# Shaping a nanobody against PqqD

We start with a 126-residue nanobody modelled against PqqD, a peptide chaperone of pyrroloquinoline quinone biosynthesis from Alphaproteobacteria.

Target sequence: MNLTPASIPRLARHVRFRFDTARNCHVLLAPERVVMPDPIAVAILEACDGTTDITTIADRLAARYQAPIEAVLADCLEMLDDLATKGMIAS

Starting design: EVQLLESGGGLVQAGDSLRLSCAASGRTSSIRSMGWFRQAPGKEREFVAAIFLITGTTYYADSVKGRFTISRDNAKNTVYLQMNSLKPEDTAIYYCAANASWDRLYTSDESDFAYWGQGTQVTVSS

Predicted structure:
Amino acid sequence: MNLTPASIPRLARHVRFRFDTARNCHVLLAPERVVMPDPIAVAILEACDGTTDITTIADRLAARYQAPIEAVLADCLEMLDDLATKGMIAS
Amino acid sequence: EVQLLESGGGLVQAGDSLRLSCAASGRTSSIRSMGWFRQAPGKEREFVAAIFLITGTTYYADSVKGRFTISRDNAKNTVYLQMNSLKPEDTAIYYCAANASWDRLYTSDESDFAYWGQGTQVTVSS
């Protein structure tokens, strides 16, 4: 576990996040991998602007989806920590 | 681990409706999506429908769009498949499945689902 709720995530310089028209879905691109994030992962990545901490991201998404904050925060931390371990997210 | 238990299967006439239920137990907080696959005798298992639990996003196989509706009750850790206008070709064993990985968008590939129920039989007579 490398990230905390106070961490402020952003995509690493070599990573691109975009909508892929051929696949009709969002993709996360790095030199050696392509990832297709699920709907909540897309929403989390859209919020990773380098100025918003994980707690605030989770609060916004919990309100948006009328979901329990603890569930959304757990999803944020699990996903973003995995990406940080892979060098795809910086904080 | 996660256990999935299906219910609601049975024998019905063409044109009838059925509602399937899938209750999840165990480490349910790790589940990101749940869905249904079906397998008719002599055929490969095929995707039916899936729902992402936080966003409510749904996906359907073309063969069931407009007739089947997937829904969720997160408080009960349960998903439902409402099957309307049933046809004999809907006859199959219906399996509940669940995915815990954030990087598996979808859904139609059974290899993306880590947890499976034992299945429930739906038989639609003509």
């Amino acid at each position: 576990m490398n990230l905390t709720p106070a961490s402020i995530p952003r995509l690493a310089r070599h990573v691109r996040f975009r909508f892929d028209t051929a696949r009709n879905c969002h993709v996360l691109l790095a030199p050696e991998r392509v990832v297709m994030p699920d709907p909540i992962a897309v929403a989390i990545l859209e919020a990773c602007d380098g100025t918003t901490d994980i707690t605030t991201i989770a609060d916004r998404l919990a309100a948006r989806y009328q979901a329990p904050i603890e569930a959304v925060l757990a999803d944020c931390l699990e996903m973003l920590d995995d990406l940080a371990t892979k060098g795809m997210i910086a904080s | 681990e996660v256990q999935l238990l299906e219910s609601g299967g049975g024998l019905v006439q063409a044109g009838d409706s059925l509602r399937l239920s899938c209750a999840a137990s165990g480490r349910t907080s790790s589940i990101r999506s749940m869905g249904w696959f079906r397998q008719a005798p002599g055929k490969e298992r095929e995707f039916v429908a899936a729902i992402f639990l936080i966003t409510g996003t749904t996906y359907y196989a073309d063969s069931v769009k407009g007739r089947f509706t997937i829904s969720r009750d997160n408080a009960k850790n349960t998903v439902y498949l409402q099957m309307n206008s049933l046809k004999p070709e809907d006859t199959a064993i219906y399996y509940c499945a669940a995915n815990a990985s954030w990087d598996r968008l979808y859904t139609s590939d059974e290899s993306d689902f880590a947890y499976w129920g034992q299945g429930t039989q739906v038989t639609v007579s003509s």

Numbering runs sequentially along each chain, with no antibody scheme. The binder's CDR1 sends R32 into salt bridges with target D38 and D75. In CDR2, F52, I54, T55 and T57 cover a patch around target P39, I40 and Y65. In CDR3, W102 nestles among target V35, P37, A41, M79 and L83, while D103 meets target V35 and L105 meets target C25 and M36.

All structures here are computed, and every change in binding reflects a model's assessment of the interface rather than a measurement.

## 1. Positions 32 and 57

Does binding go down if we change the binder's R to K at position 32 and T to D at position 57? No, predicted binding goes up, and this becomes our working design.

R32 bridges target D38 and D75, whereas K32 pairs with D75 and E78. Position 57 stays against target P39, and the binder's W102 loses a hydrogen bond to target D82. Lysine may suit this acidic patch better, but we cannot credit either mutation alone.

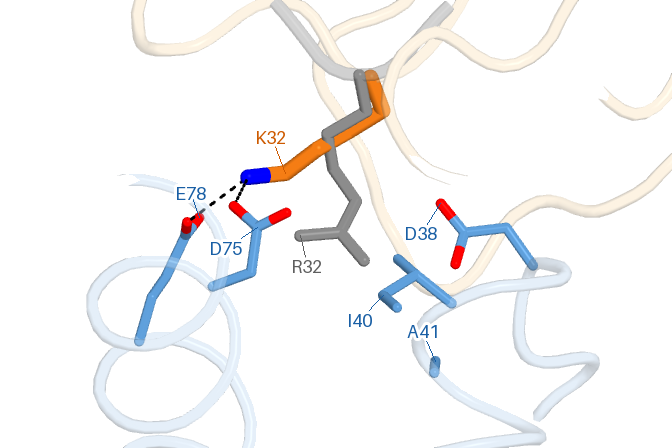
R to K at position 32, with the old side chain gray, the new one orange, and target residues including D38, D75 and E78 blue. These views use one predicted model apiece and draw its polar contacts as dashes; some don't hold up in repeat predictions, and the text doesn't count them.

## 2. Position 59

A colleague thinks Y to W at position 59 weakens binding; do you agree? The prediction does, by a wide margin, so we keep Y59.

The tyrosine only grazes target P39, yet with tryptophan the binder cannot be placed reliably. Perhaps the larger ring does not fit, though so faint a contact hardly explains the loss.

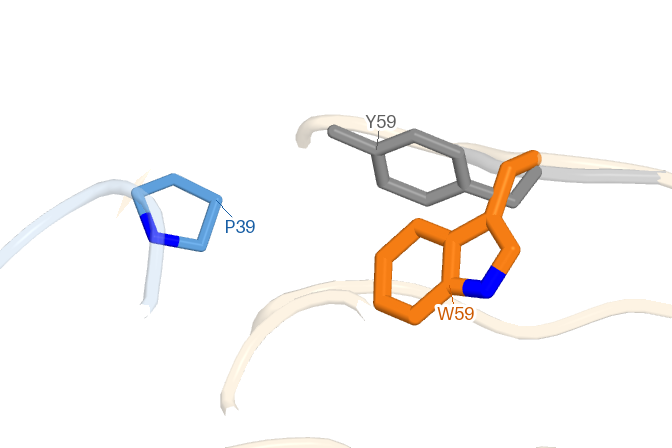
Y to W at position 59, laid onto the earlier design's pose beside target P39.

## 3. Position 103

Is D to Y at position 103 an upgrade? No, it is a large predicted downgrade, and D103 stays.

The aspartate lightly brushes target V35, M36 and P37, while the variant finds no convincing binding position. A bulky ring may disturb the loop beside the binder's W102, even with hydrophobic target residues nearby.

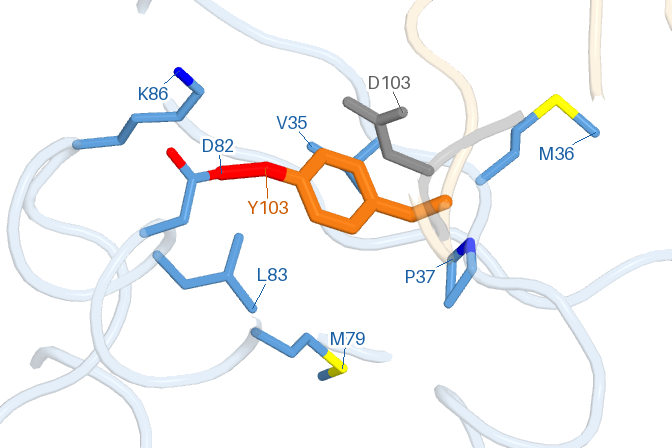
D to Y at position 103, with target residues including V35, M36 and P37.

## 4. Position 106

After Y to F at position 106, does binding fall? No, it is predicted to stay level, and the working design is unchanged.

Y106 skims target C25, and F106 makes no consistent contact. The hydroxyl appears to contribute little in this setting.

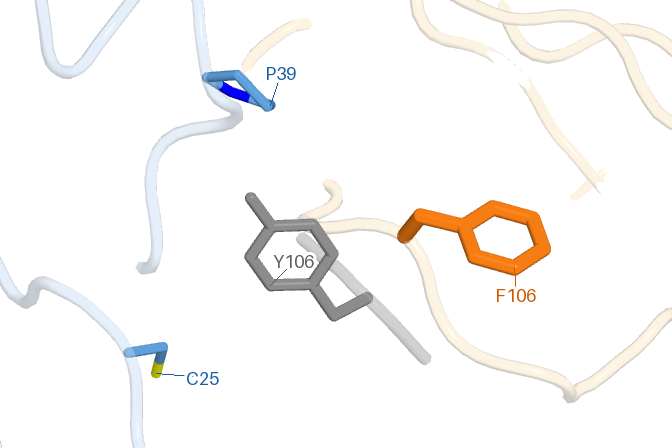
Y to F at position 106, with target C25 and P39.

## 5. Positions 54 and 101

Is it true that I to V at position 54, with S to N at position 101, gives a poorer binder? No, computed binding is comparable, and we take neither forward.

I54 rests on target I40 and A67; the smaller valine rests on I40 and Y65, so the hydrophobic contact survives. Either residue at binder position 101 only just reaches target D38.

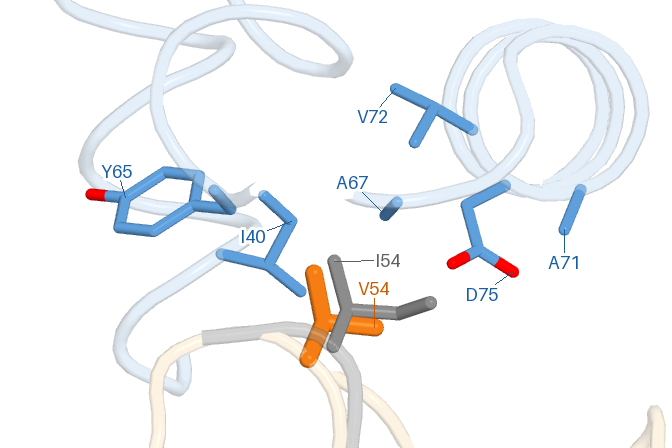
I to V at position 54, with target residues including I40, Y65 and A67.

## 6. Position 59

Would you call Y to L at position 59 an upgrade? The prediction makes it more of a sidegrade, so Y59 remains.

Leucine gives up the faint touch on target P39, while the binder's W102 and Y106 gain packing against target D82 and D38, respectively. Since leucine passes where tryptophan fails, excess bulk seems to matter more here than aromatic character.

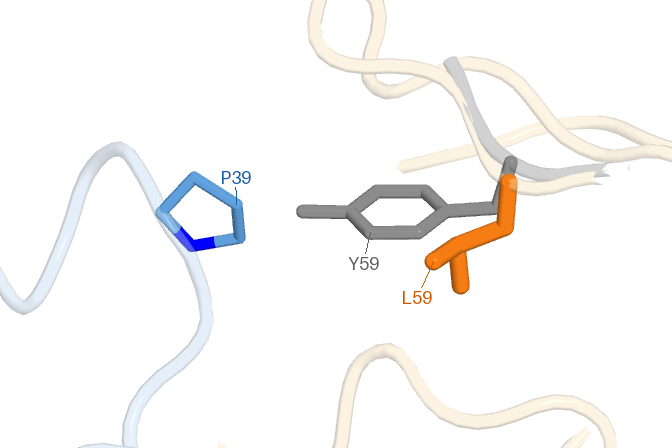
Y to L at position 59, with target P39.

## 7. Position 102

Do we lose binding with W to N at position 102? Yes, predicted binding drops sharply, and we retain W102.

Tryptophan lies against target V35, P37, A41, M79 and L83, and its backbone hydrogen-bonds to that of D38. With asparagine, no dependable complex emerges. Asparagine could offer the same backbone bond, so the likely loss is the broad ring filling a hydrophobic hollow.

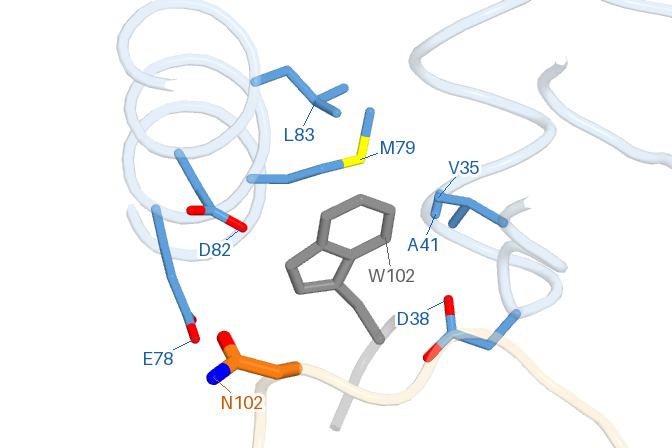
W to N at position 102, laid onto the earlier design's pose, with target residues including V35, M79 and L83.

## 8. Positions 103 and 106

Suppose someone expects weaker binding from D to E at position 103 plus Y to W at position 106. Does the prediction agree? No, modelled binding is similar, and neither mutation is kept.

Where D103 makes only glancing contacts, E103 presses on target V35 and forms a salt bridge with K86, but also approaches the like-charged D82. Position 106 trades a light touch on target C25 for one on R23, and the binder's W102 gains packing on target D82. Attraction and repulsion may roughly cancel.

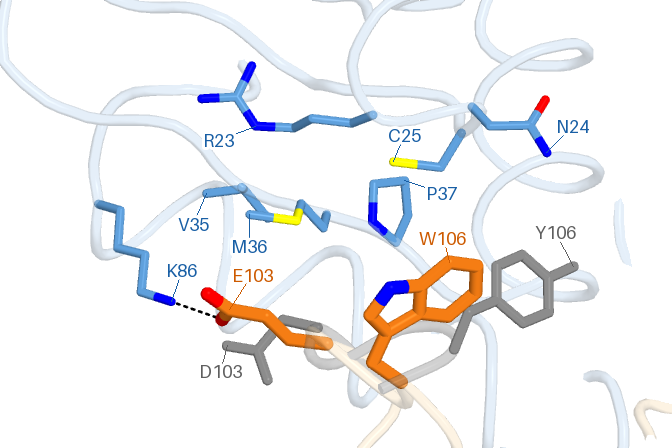
D to E at position 103 and Y to W at position 106, with target residues including R23, C25, V35 and K86.

## 9. Positions 101 and 103

Do S to R at position 101 and D to S at position 103 make an upgrade? No, a steep downgrade is predicted, and we discard both.

S101 and D103 sit at the fringe of target D38 and V35 to P37, respectively, and the variant has no trustworthy placement. Added positive charge evidently need not help near an acidic surface. These sparse contacts do not reveal which mutation is responsible.

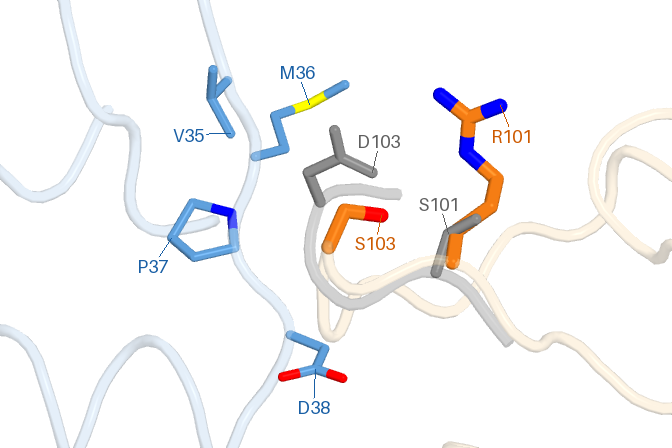
S to R at position 101 and D to S at position 103, laid onto the earlier design's pose, with target V35 to D38.

## 10. Positions 103 and 105

Does binding decline after D to V at position 103 and L to D at position 105? Yes, it is predicted to fall a long way, so the working design stands.

D103 brushes target V35 to P37, while L105 lies against target C25 and M36 and shares a backbone hydrogen bond with M36. The variant cannot be positioned with confidence. A charge against that nonpolar surface could be costly, but so could valine at 103.

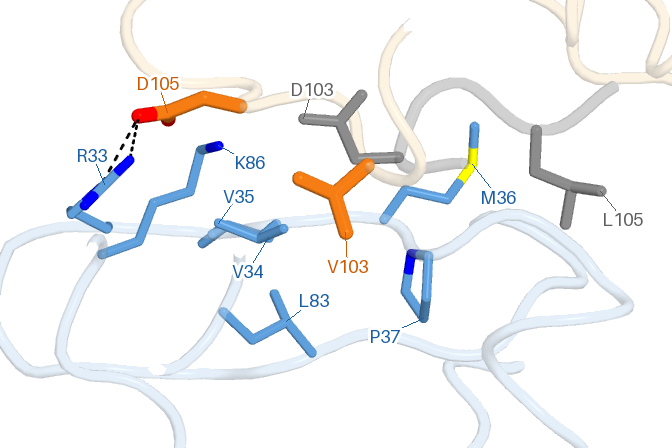
D to V at position 103 and L to D at position 105, with target residues including V35, M36 and P37.

## 11. Positions 52 and 55

My colleague suspects that F to L at position 52, with T to E at position 55, harms binding; what do you think? Predicted binding is indeed far weaker, and both are dropped.

F52 covers target D38 and P39, and T55 fits against target P39, I40 and Y65. No clear binding arrangement survives the change. Losing the ring may loosen the packing, or glutamate may be too long and charged for this patch.

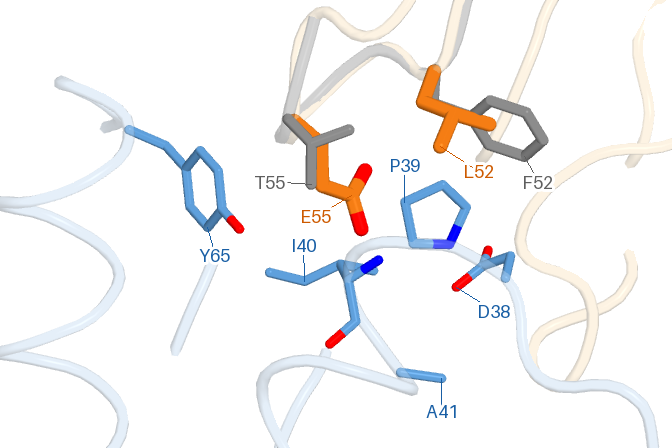
F to L at position 52 and T to E at position 55, laid onto the earlier design's pose, with target residues including D38, P39, I40 and Y65.

## 12. Positions 100 and 114

Is A to R at position 100, together with A to D at position 114, an upgrade? Yes, a predicted upgrade, and both join the working design.

Neither alanine holds a target contact, nor does D114, and R100 scarcely reaches target E78. The contacts therefore do not explain the gain. Longer-range attraction to the acidic helix or a better supported CDR3 are possibilities.

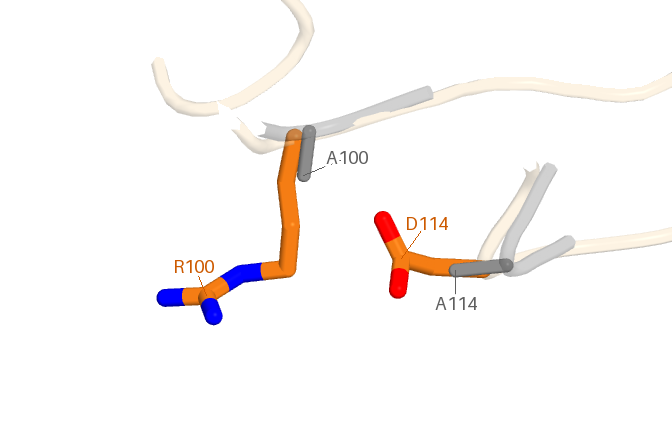
A to R at position 100 and A to D at position 114, with no target residue near enough to draw.

## 13. Position 105

Will binding go down with L to G at position 105? No, predicted binding rises instead, and we carry G105 forward.

In the design we have just adopted, L105 leans on target C25. Glycine gives up that packing, but both it and the binder's R104 form backbone hydrogen bonds with target M36. The binder's W102 also gains contact with target D82, and Y106 with target P39. Glycine's flexibility plausibly lets the loop settle closer.

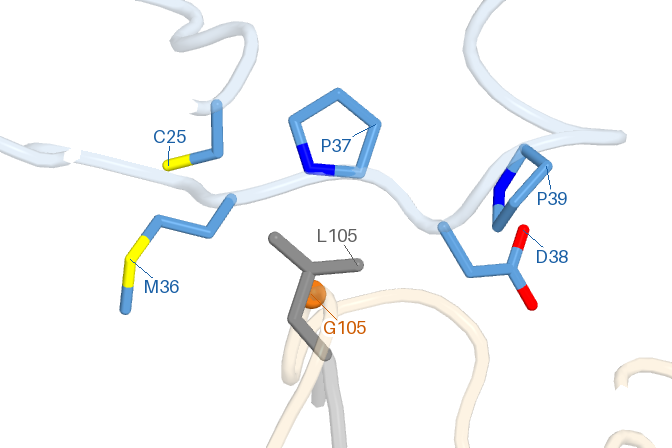
L to G at position 105, with target C25 and M36 to P39.

## 14. Positions 32 and 52

Is it fair to expect poorer binding from K to R at position 32 and F to Y at position 52? Yes, computed binding is weaker, so K32 and F52 stay.

Arginine returns to target D38 and D75, giving up lysine's bridge to E78 and its packing on D75. Y52 covers target D38 and P39 as F52 does, and the binder's W102 swaps packing on target D82 for a hydrogen bond. Alongside our first variant, this suggests a preference for lysine, although the new hydroxyl could also be at fault.

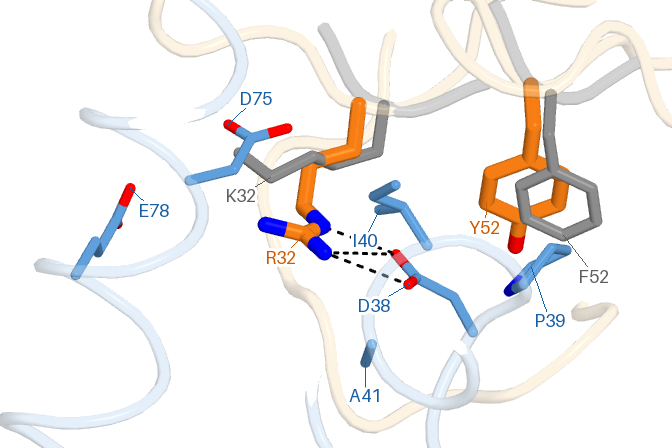
K to R at position 32 and F to Y at position 52, with target residues including D38, P39, D75 and E78.

## 15. Position 54

Does I to L at position 54 count as an upgrade? No, it is a predicted sidegrade, and we keep I54.

Both side chains contact target I40 and Y65, with leucine exchanging V72 for A67. Recall that valine is also tolerated: this patch seems to accept several aliphatic shapes.

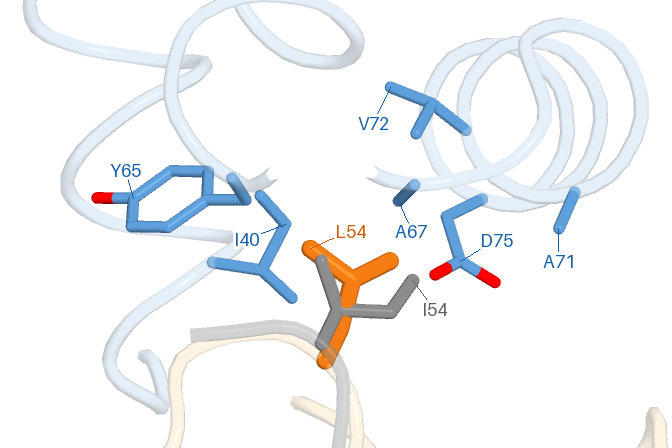
I to L at position 54, with target residues including I40, Y65, A67 and V72.

## 16. Position 57

Does D to E at position 57 lower binding? No, predicted binding holds level, and D57 stays.

Either acid rests against target P39, so the extra length appears to add nothing. The binder's W102 loses its packing on target D82 without an evident cost.

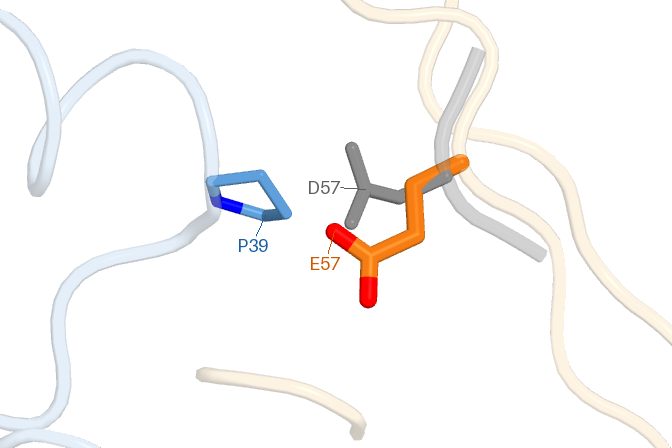
D to E at position 57, with target P39.

## What does this target want?

The best design overall is variant 13, predicted to bind far better than the start, with a confidently modelled interface. Its mutations leave K32, D57, R100, G105 and D114 in the binder.

Final design: EVQLLESGGGLVQAGDSLRLSCAASGRTSSIKSMGWFRQAPGKEREFVAAIFLITGDTYYADSVKGRFTISRDNAKNTVYLQMNSLKPEDTAIYYCAANRSWDRGYTSDESDFDYWGQGTQVTVSS

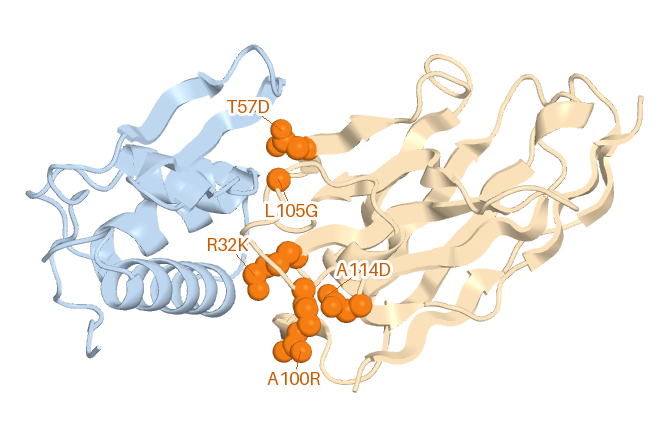
The whole final complex, with the target pale blue, the binder pale orange, and side chains that differ from the start as orange spheres.

The predictions favor a large aromatic anchor, the binder's W102, among target V35, P37, M79 and L83. Nearby they favor glycine at 105, with the binder's backbone at 104 and 105 bonding to target M36 and Y106 resting on target P39.

CDR2 supplies the other packing surface, around target P39, I40 and Y65. Here the predictions favor keeping F52 and T55 together, an aliphatic residue at 54, and either acid at 57. Facing target D75 and E78, lysine appears preferable at binder position 32, although it is never varied alone. R100 and D114 help as a pair despite having almost no target contact.

The predictions disfavor shrinking W102 to asparagine, or placing tryptophan at 59 or tyrosine at 103. They also disfavor R101 with S103, V103 with D105, L52 with E55, and R32 with Y52, without singling out either member of a pair.